Researcher: The target is a bacterial response regulator, with this sequence: MKKLVLVVEDYEDTRTFLKFMIEKFGYSVIEASGPYEAIDKAAEFLPDLILMDIGMPLLDGLSVTQLIKDKNTLRPTPVIAVTAFSDIKAEALKAGCSDVLYKPVNPDRLKEVLDQYLGVATAEN

The starting design is a 74-residue minibinder: DEEREEEIEELFEAMFIAFRYIERLRREIREYEKAIRSGGEDGKEAKRELKKLEDKYDFGVAVLFFLFKELIED

Modelled complex:
Amino acid sequence: MKKLVLVVEDYEDTRTFLKFMIEKFGYSVIEASGPYEAIDKAAEFLPDLILMDIGMPLLDGLSVTQLIKDKNTLRPTPVIAVTAFSDIKAEALKAGCSDVLYKPVNPDRLKEVLDQYLGVATAEN
Amino acid sequence: DEEREEEIEELFEAMFIAFRYIERLRREIREYEKAIRSGGEDGKEAKRELKKLEDKYDFGVAVLFFLFKELIED
Repeated sequence: MKKLVLVVEDYEDTRTFLKFMIEKFGYSVIEASGPYEAIDKAAEFLPDLILMDIGMPLLDGLSVTQLIKDKNTLRPTPVIAVTAFSDIKAEALKAGCSDVLYKPVNPDRLKEVLDQYLGVATAEN
Repeated sequence: DEEREEEIEELFEAMFIAFRYIERLRREIREYEKAIRSGGEDGKEAKRELKKLEDKYDFGVAVLFFLFKELIED
């Protein structure tokens, strides 16, 4: 069974490209374009990883991560923050993110991060 | 086989979308660069907006190369 990735990105074209790449990496994708949709879909579909774009506004993405992590069923779910800000890692980790992916997004780096947090967990199951 | 043929069709569709995305961004970047060079835009805000567009453009180009490699390596 394919692992499920929730992609949270408000820019439609970027979200579409992320979906296609992640599907080609061997994962299933659900999309969210904003904070409320992200929370609702995370709770409904229980994804194995959340890719959270926190570009602008920064506080919204980290606040959403905190809200998701407050749910017991989603607390262990890795959240990868996608950001243009090079000095945000400490805040992202404090909000509950497992790692940070820096813009511009590189497909090889994206695959490495996803495989790290999904591939090892998938193989152990 | 049938799965690979379907994948190839999806790759071409994604490449067309990526091409349109890149071309739109290229035009916007040229407009901002022209405004900055002519002194018509405030440097700080214009540079911030240009950086956002350049990041999206670079992502689009990386996506296009990714799709092309998927097409020819398999």

How does it sit?

Modeller: All the structures and binding effects here come from computation, not measurement. On binder helix 1, Leu11 and Ala14 rest on target Phe20, and Ile17 and Ala18 on target Phe17, while Tyr21 and Arg24 reach target Tyr11 and Asp13. From helix 2, Phe59, Val63 and Phe66 gather around target Met21.

Researcher: Taking that design as the reference, which direction does affinity move with Leu11Arg and Lys56Glu?

Modeller: Downward, in the prediction. Binder Leu11 lies against target Phe20, and Lys56 against target Tyr11. The mutant cannot be placed reliably, so its contacts are unknown. Putting a charge on a hydrophobic patch may hurt, as may the charge reversal at 56.

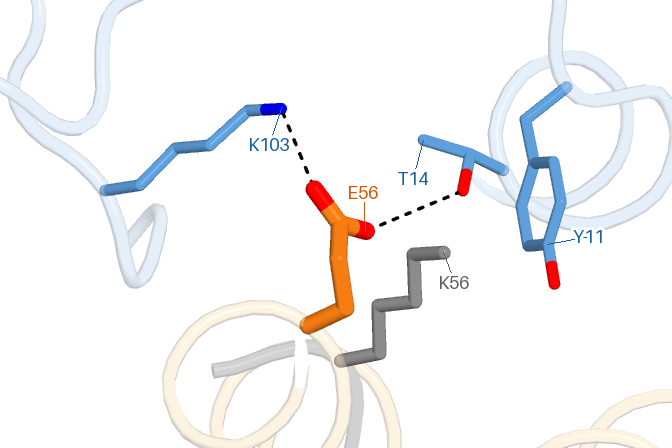
Lys56Glu with target Tyr11, Thr14 and Lys103, showing the old side chain in gray, the new in orange and target residues in blue. Each close-up shows one of several predicted models, with close polar atoms joined by dashes; the discussion ignores those that don't recur across predictions.

Researcher: True or false: Ile17Val with Phe66Gly would cost the binder some binding.

Modeller: True, a loss is predicted. Binder Phe66 sits among target Met21, Lys24, Phe25 and Pro107. No dependable pose emerges, but glycine presumably leaves that pocket empty, while valine shortens the side chain facing target Phe17.

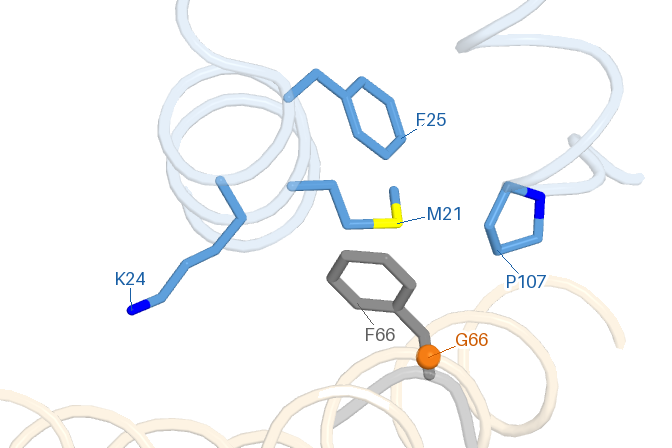
Phe66Gly, overlaid on the reference pose, with target Met21, Lys24, Phe25 and Pro107.

Researcher: How is the thermodynamic favourability of binding affected by Asp55Ala and Phe66Leu?

Modeller: It is computed to fall sharply. Binder Asp55 only grazes target Ala84 and Pro104, so I suspect leucine fills the pocket less well than the ring at 66. The mutant's placement is too uncertain to confirm that.

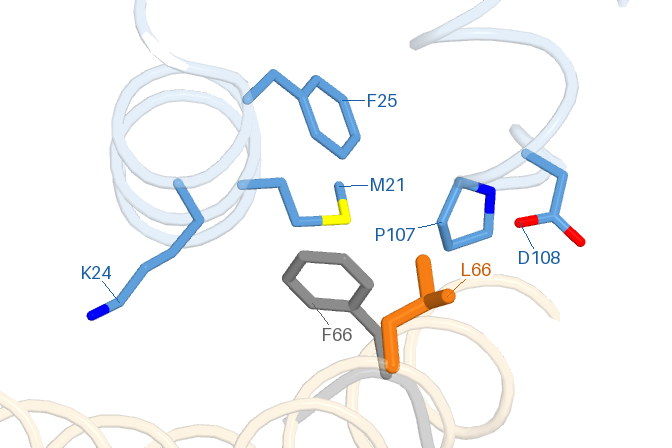
Phe66Leu, overlaid on the reference pose, with target Met21, Phe25 and Pro107.

Researcher: Which way does affinity go with Ala14Leu, Ala18Tyr and Arg24Phe?

Modeller: Far downward, as modelled, with no trustworthy pose. The binder's alanines face target Phe20 and Phe17, where larger groups could crowd. Phenylalanine also cannot reproduce the arginine's salt bridge to target Asp13 or its hydrogen bond to target Tyr11.

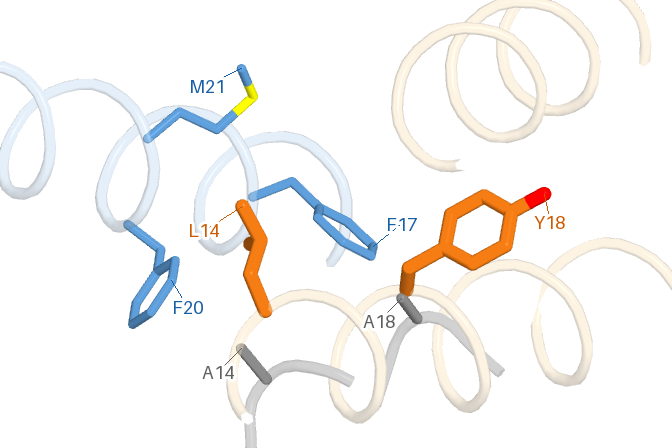
Ala18Tyr and Ala14Leu with target Phe17, Phe20 and Met21.

Researcher: True or false: Leu11Tyr, Ala14Met and Asp74Leu would weaken binding.

Modeller: False; predicted binding improves greatly, and this mutant becomes the reference. Binder Tyr11 keeps target Phe20 and adds target Lys24, while Met14 spreads across target Thr16, Phe17 and Phe20. Binder Glu10 gains a salt bridge to target Lys24, which Phe66 stops touching. Loop position 74 has no lasting contact before or after, so fuller coverage by helix 1 is the likelier explanation.

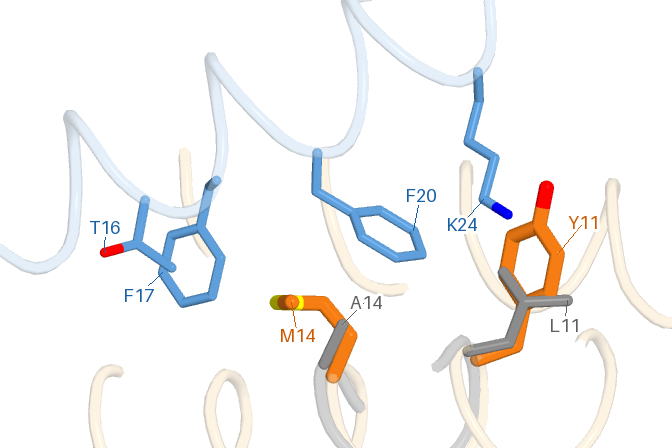
Ala14Met and Leu11Tyr with target Thr16, Phe17, Phe20 and Lys24.

Researcher: What do Ala18Trp and Val63Leu do to the favourability of binding?

Modeller: It drops steeply in the prediction. Both original residues touch target Phe17, and Val63 also meets target Met21. The new contacts are unresolved, but there may be too little room for the added bulk.

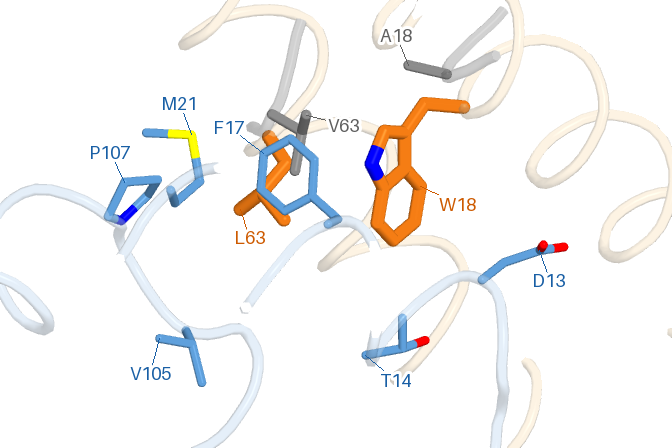
Val63Leu and Ala18Trp with target Thr14, Phe17 and Met21.

Researcher: Where does affinity move with Glu10Gln and Arg24Met?

Modeller: Nowhere much; predicted affinity stays put, and so does the reference. Salt bridges to target Lys24 and Asp13 disappear, leaving Gln10 brushing target Phe20 and Lys24, and Met24 brushing target Tyr11. Those bridges seem dispensable, perhaps because water competes for the charges.

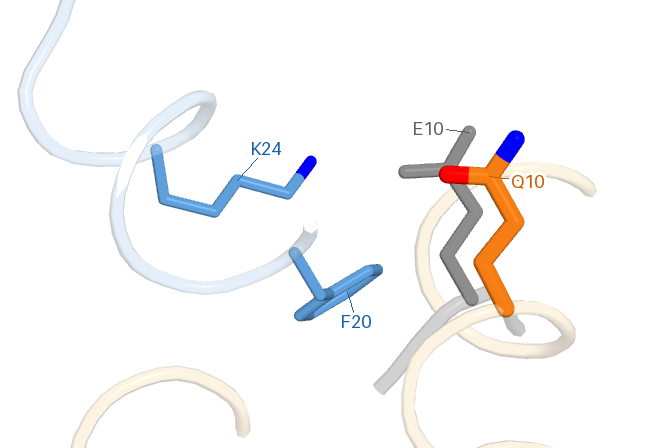
Glu10Gln with target Phe20 and Lys24.

Researcher: True or false: the binder would lose binding with Tyr11His and Ala18Ser.

Modeller: True, according to the model. Binder His11 holds target Phe20 but lacks tyrosine's contact with target Lys24. Ser18 still meets target Phe17, though a polar hydroxyl may suit that ring poorly.

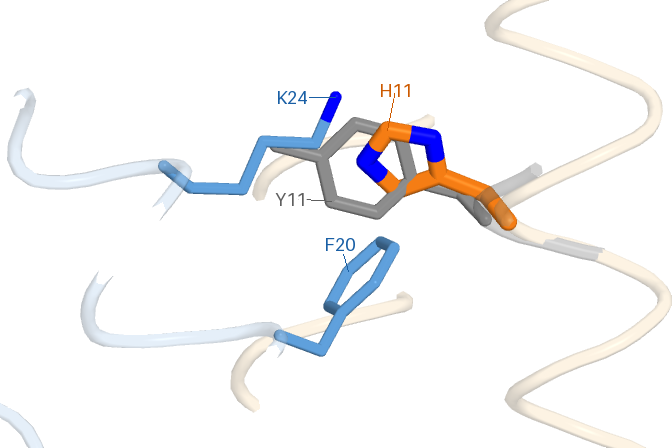
Tyr11His with target Phe20 and Lys24.

Researcher: How does binding favourability respond to Tyr21Ala and Arg24Lys?

Modeller: It is predicted to be about the same, so neither is kept. Binder Ala21 still touches target Asp13 and Phe17, but loses the contact with target Tyr11 and the hydrogen bond to target Thr14. The new lysine skims target Tyr11 without bridging to Asp13. These lost interactions apparently contribute little.

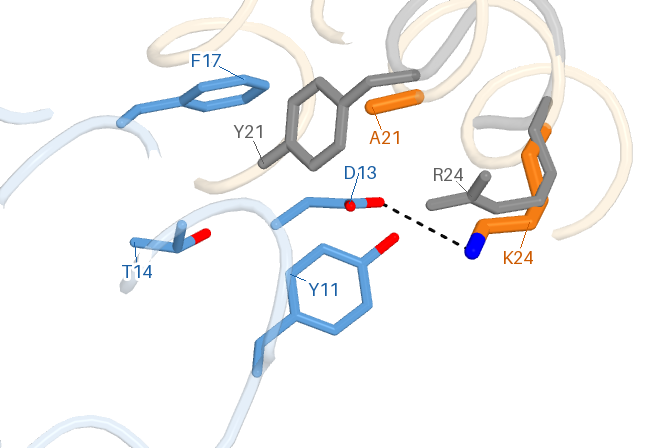
Tyr21Ala and Arg24Lys with target Tyr11, Asp13, Thr14 and Phe17.

Researcher: Which direction does affinity take with Glu7Asn and Tyr21Glu?

Modeller: Downward, by prediction. Binder position 7 gives up a salt bridge to target Lys24. Glu21 keeps target Phe17 but loses target Tyr11 and brings negative charge close to target Asp13. Since alanine is tolerated there, repulsion is more plausible than a need for the ring.

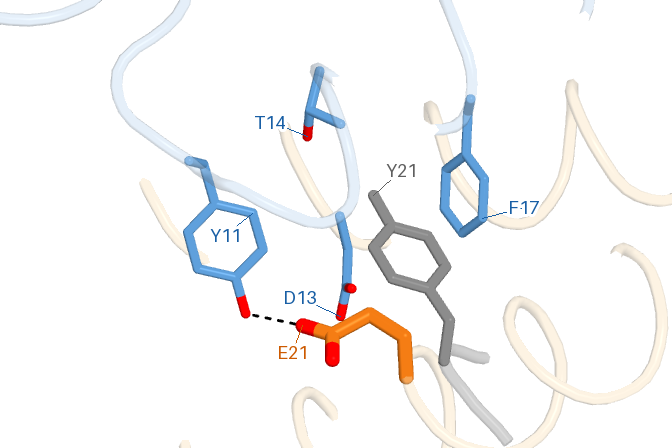
Tyr21Glu with target Tyr11, Asp13, Thr14 and Phe17.

Researcher: True or false: Met14Glu and Asp58Ser would cost some binding.

Modeller: True, and the computed loss is large. Binder Glu14 retains target Phe20 but loses target Thr16 and Phe17, whereas position 58 touches target Pro104 either way. Trading hydrophobic coverage for a charge beside aromatic rings probably does the damage.

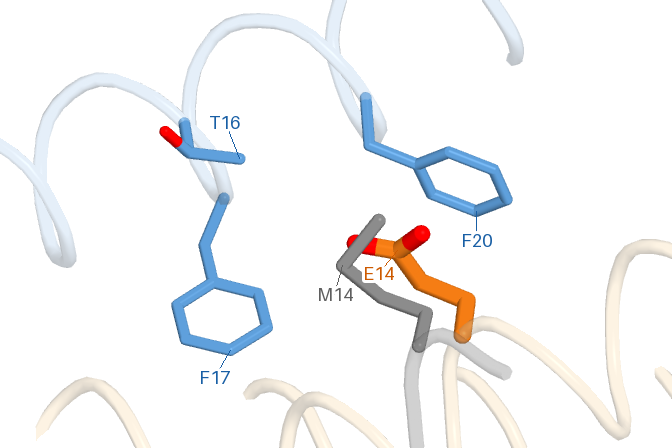
Met14Glu with target Thr16, Phe17 and Phe20.

Researcher: How is thermodynamic favourability affected by Ala18Val and Phe66Trp?

Modeller: It goes up in the model, making this the reference. Binder Val18 stays on target Phe17. Trp66 keeps target Met21, Phe25 and Pro107 and adds target Phe20 and Lys24. The broader ring may outweigh what is lost: binder Met14 and Asp55 leave target Thr16 and Lys103 respectively, and Tyr21 no longer hydrogen-bonds to target Thr14.

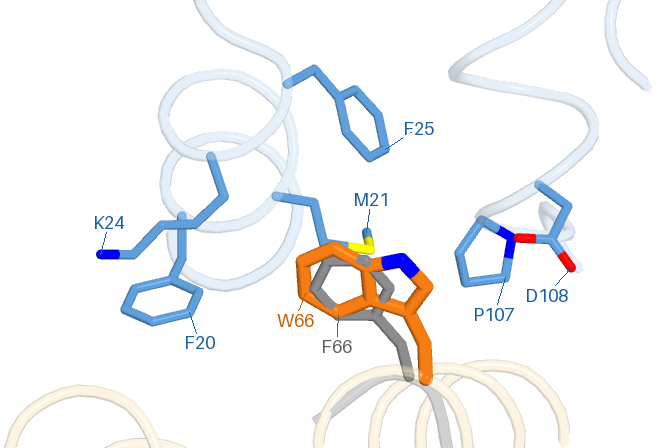
Phe66Trp with target Phe20, Met21, Lys24, Phe25 and Pro107.

Researcher: Which way does affinity shift with Ile17Val and Lys56Leu?

Modeller: It is expected to stay about level, and the reference stands. Binder Val17 rests on target Phe17, which isoleucine now only grazes, and Leu56 lies against target Tyr11 as lysine does. That contact may need only a stretch of hydrocarbon.

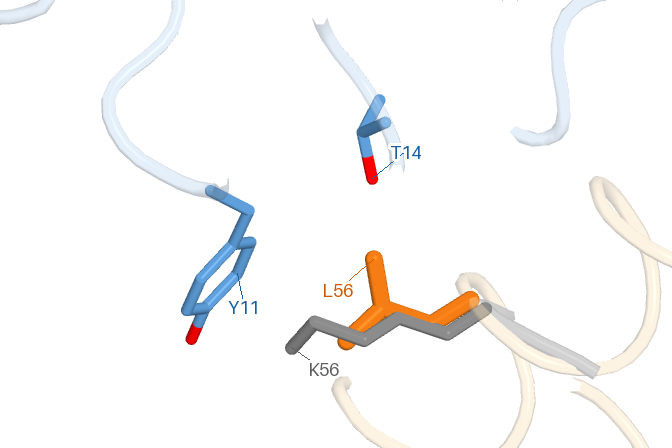
Lys56Leu with target Tyr11 and Thr14.

Researcher: True or false: Tyr21Gln and Leu67Arg would reduce binding.

Modeller: True, predicted binding falls heavily. Binder Tyr21 contacts target Tyr11, Asp13 and Phe17, and Leu67 covers target Phe20. The mutant has no reliable pose, but given the tolerance for alanine at 21, I suspect the charge at 67.

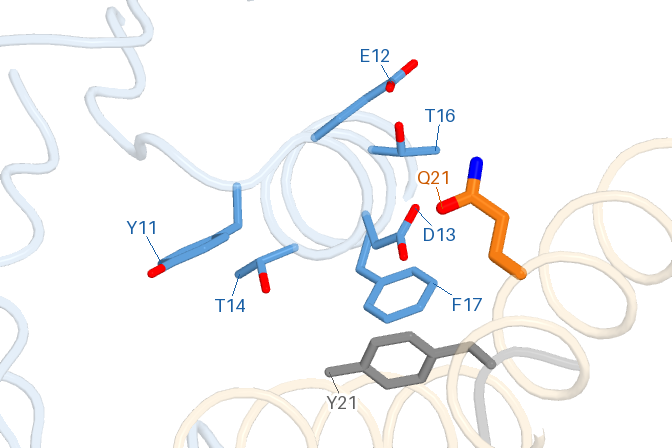
Tyr21Gln with target Tyr11, Asp13 and Phe17.

Researcher: What happens to binding favourability with Tyr11Ser, Val18Ile and Arg24Gln?

Modeller: It is computed to decline. Binder Ser11 loses target Phe20 and scarcely reaches target Lys24, Ile18 stays on target Phe17, and Gln24 lets go of target Asp13. Binder Glu7, Val63 and Trp66 also part from target Lys24, Phe17 and Phe20 respectively. Removing the ring at 11 or enlarging 18 could disturb the wider fit.

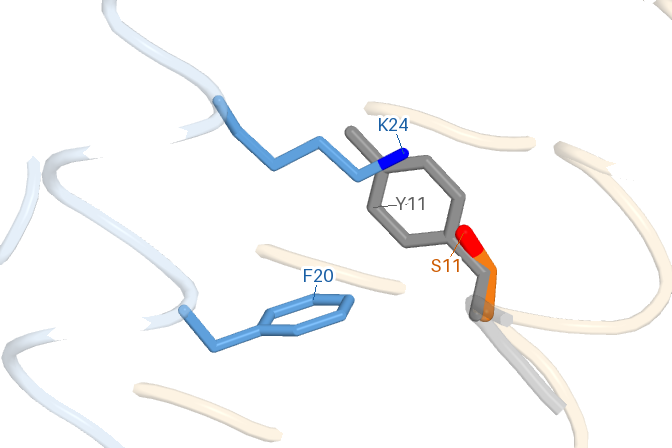
Tyr11Ser with target Phe20 and Lys24.

Researcher: Where does affinity go with Met14Trp and Tyr21Ile?

Modeller: Downward, as modelled. Binder Trp14 adds target Thr16 to Phe17 and Phe20, while Ile21 keeps target Asp13 and Phe17 but loses target Tyr11. These contacts do not clearly explain the decline.

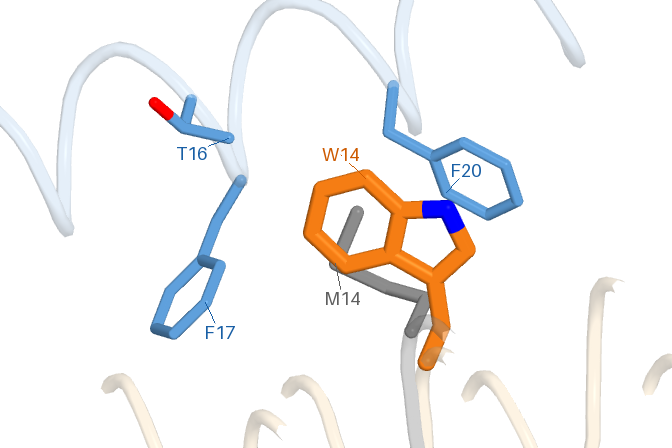
Met14Trp with target Thr16, Phe17 and Phe20.

Researcher: True or false: Tyr11Phe and Trp66Thr would sacrifice some binding.

Modeller: True, a great deal in the prediction. Binder Thr66 reaches only target Pro107, probably leaving the hydrophobic pocket underfilled. Phe11 keeps target Phe20, but both it and binder Glu7 lose target Lys24. Binder Tyr21 regains its hydrogen bond to target Thr14, evidently without compensating.

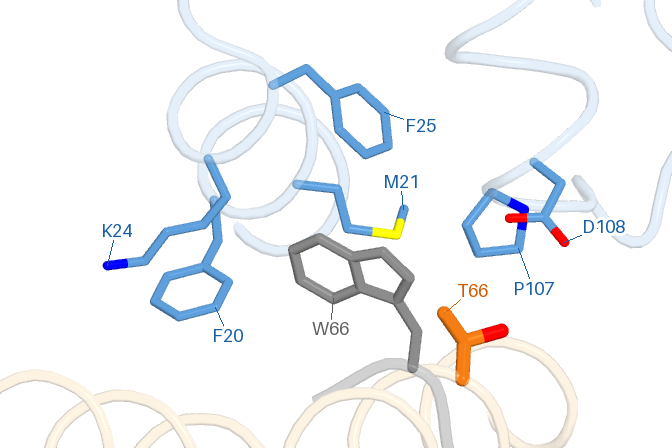
Trp66Thr with target Phe20, Met21, Phe25 and Pro107.

Researcher: How is the favourability of binding affected by Lys56Arg and Lys69Arg?

Modeller: It is predicted to rise, and this mutant becomes the reference. Both helix 2 positions keep their partners, with 56 against target Tyr11 and 69 bridging to target Asp108. The contacts alone don't explain the gain, though arginine's flat guanidinium group can suit both aromatic rings and carboxylates.

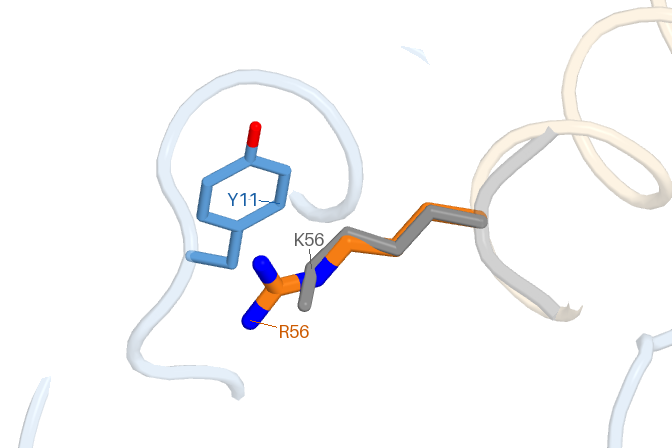
Lys56Arg with target Tyr11.

Researcher: Which design is best overall?

Modeller: That one, with predicted binding far better than at the start. It carries the replacements Leu11Tyr, Ala14Met, Ala18Val, Lys56Arg, Phe66Trp, Lys69Arg and Asp74Leu, and its interface is confidently modelled.

Its sequence is: DEEREEEIEEYFEMMFIVFRYIERLRREIREYEKAIRSGGEDGKEAKRELKKLEDRYDFGVAVLFWLFRELIEL

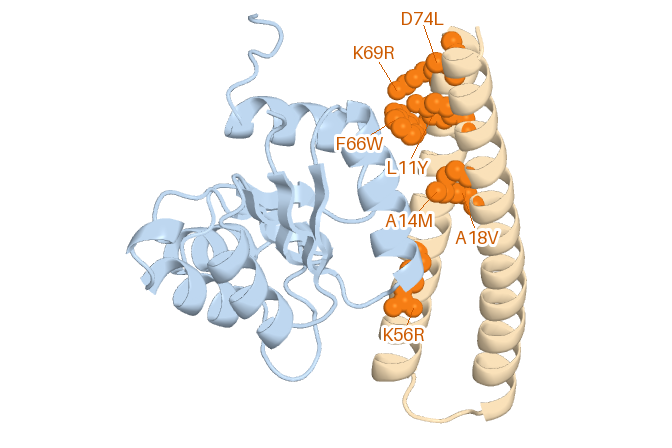
The whole final complex, with the target in pale blue, the binder in pale orange and side chains differing from the start as orange spheres.

Researcher: What does this target want from a binder?

Modeller: The predictions favour hydrophobic coverage of target Phe17, Phe20, Met21 and Phe25, though grouped replacements make each position's role an inference. On the binder, that means tyrosine at 11, flexible methionine at 14, a compact nonpolar residue at 18 and a large aromatic at 66, alongside Phe59, Val63 and Leu67. At the rim, they favour arginines at 56 and 69, facing target Tyr11 and Asp108. Binder Glu7 and Glu10 pair with target Lys24, although 10, like 21 and 24, tolerates some change.

They argue against big rings at binder position 18, smaller side chains at 11 or 66, charges at 11, 14 or 67, and an acid at 21 beside target Asp13.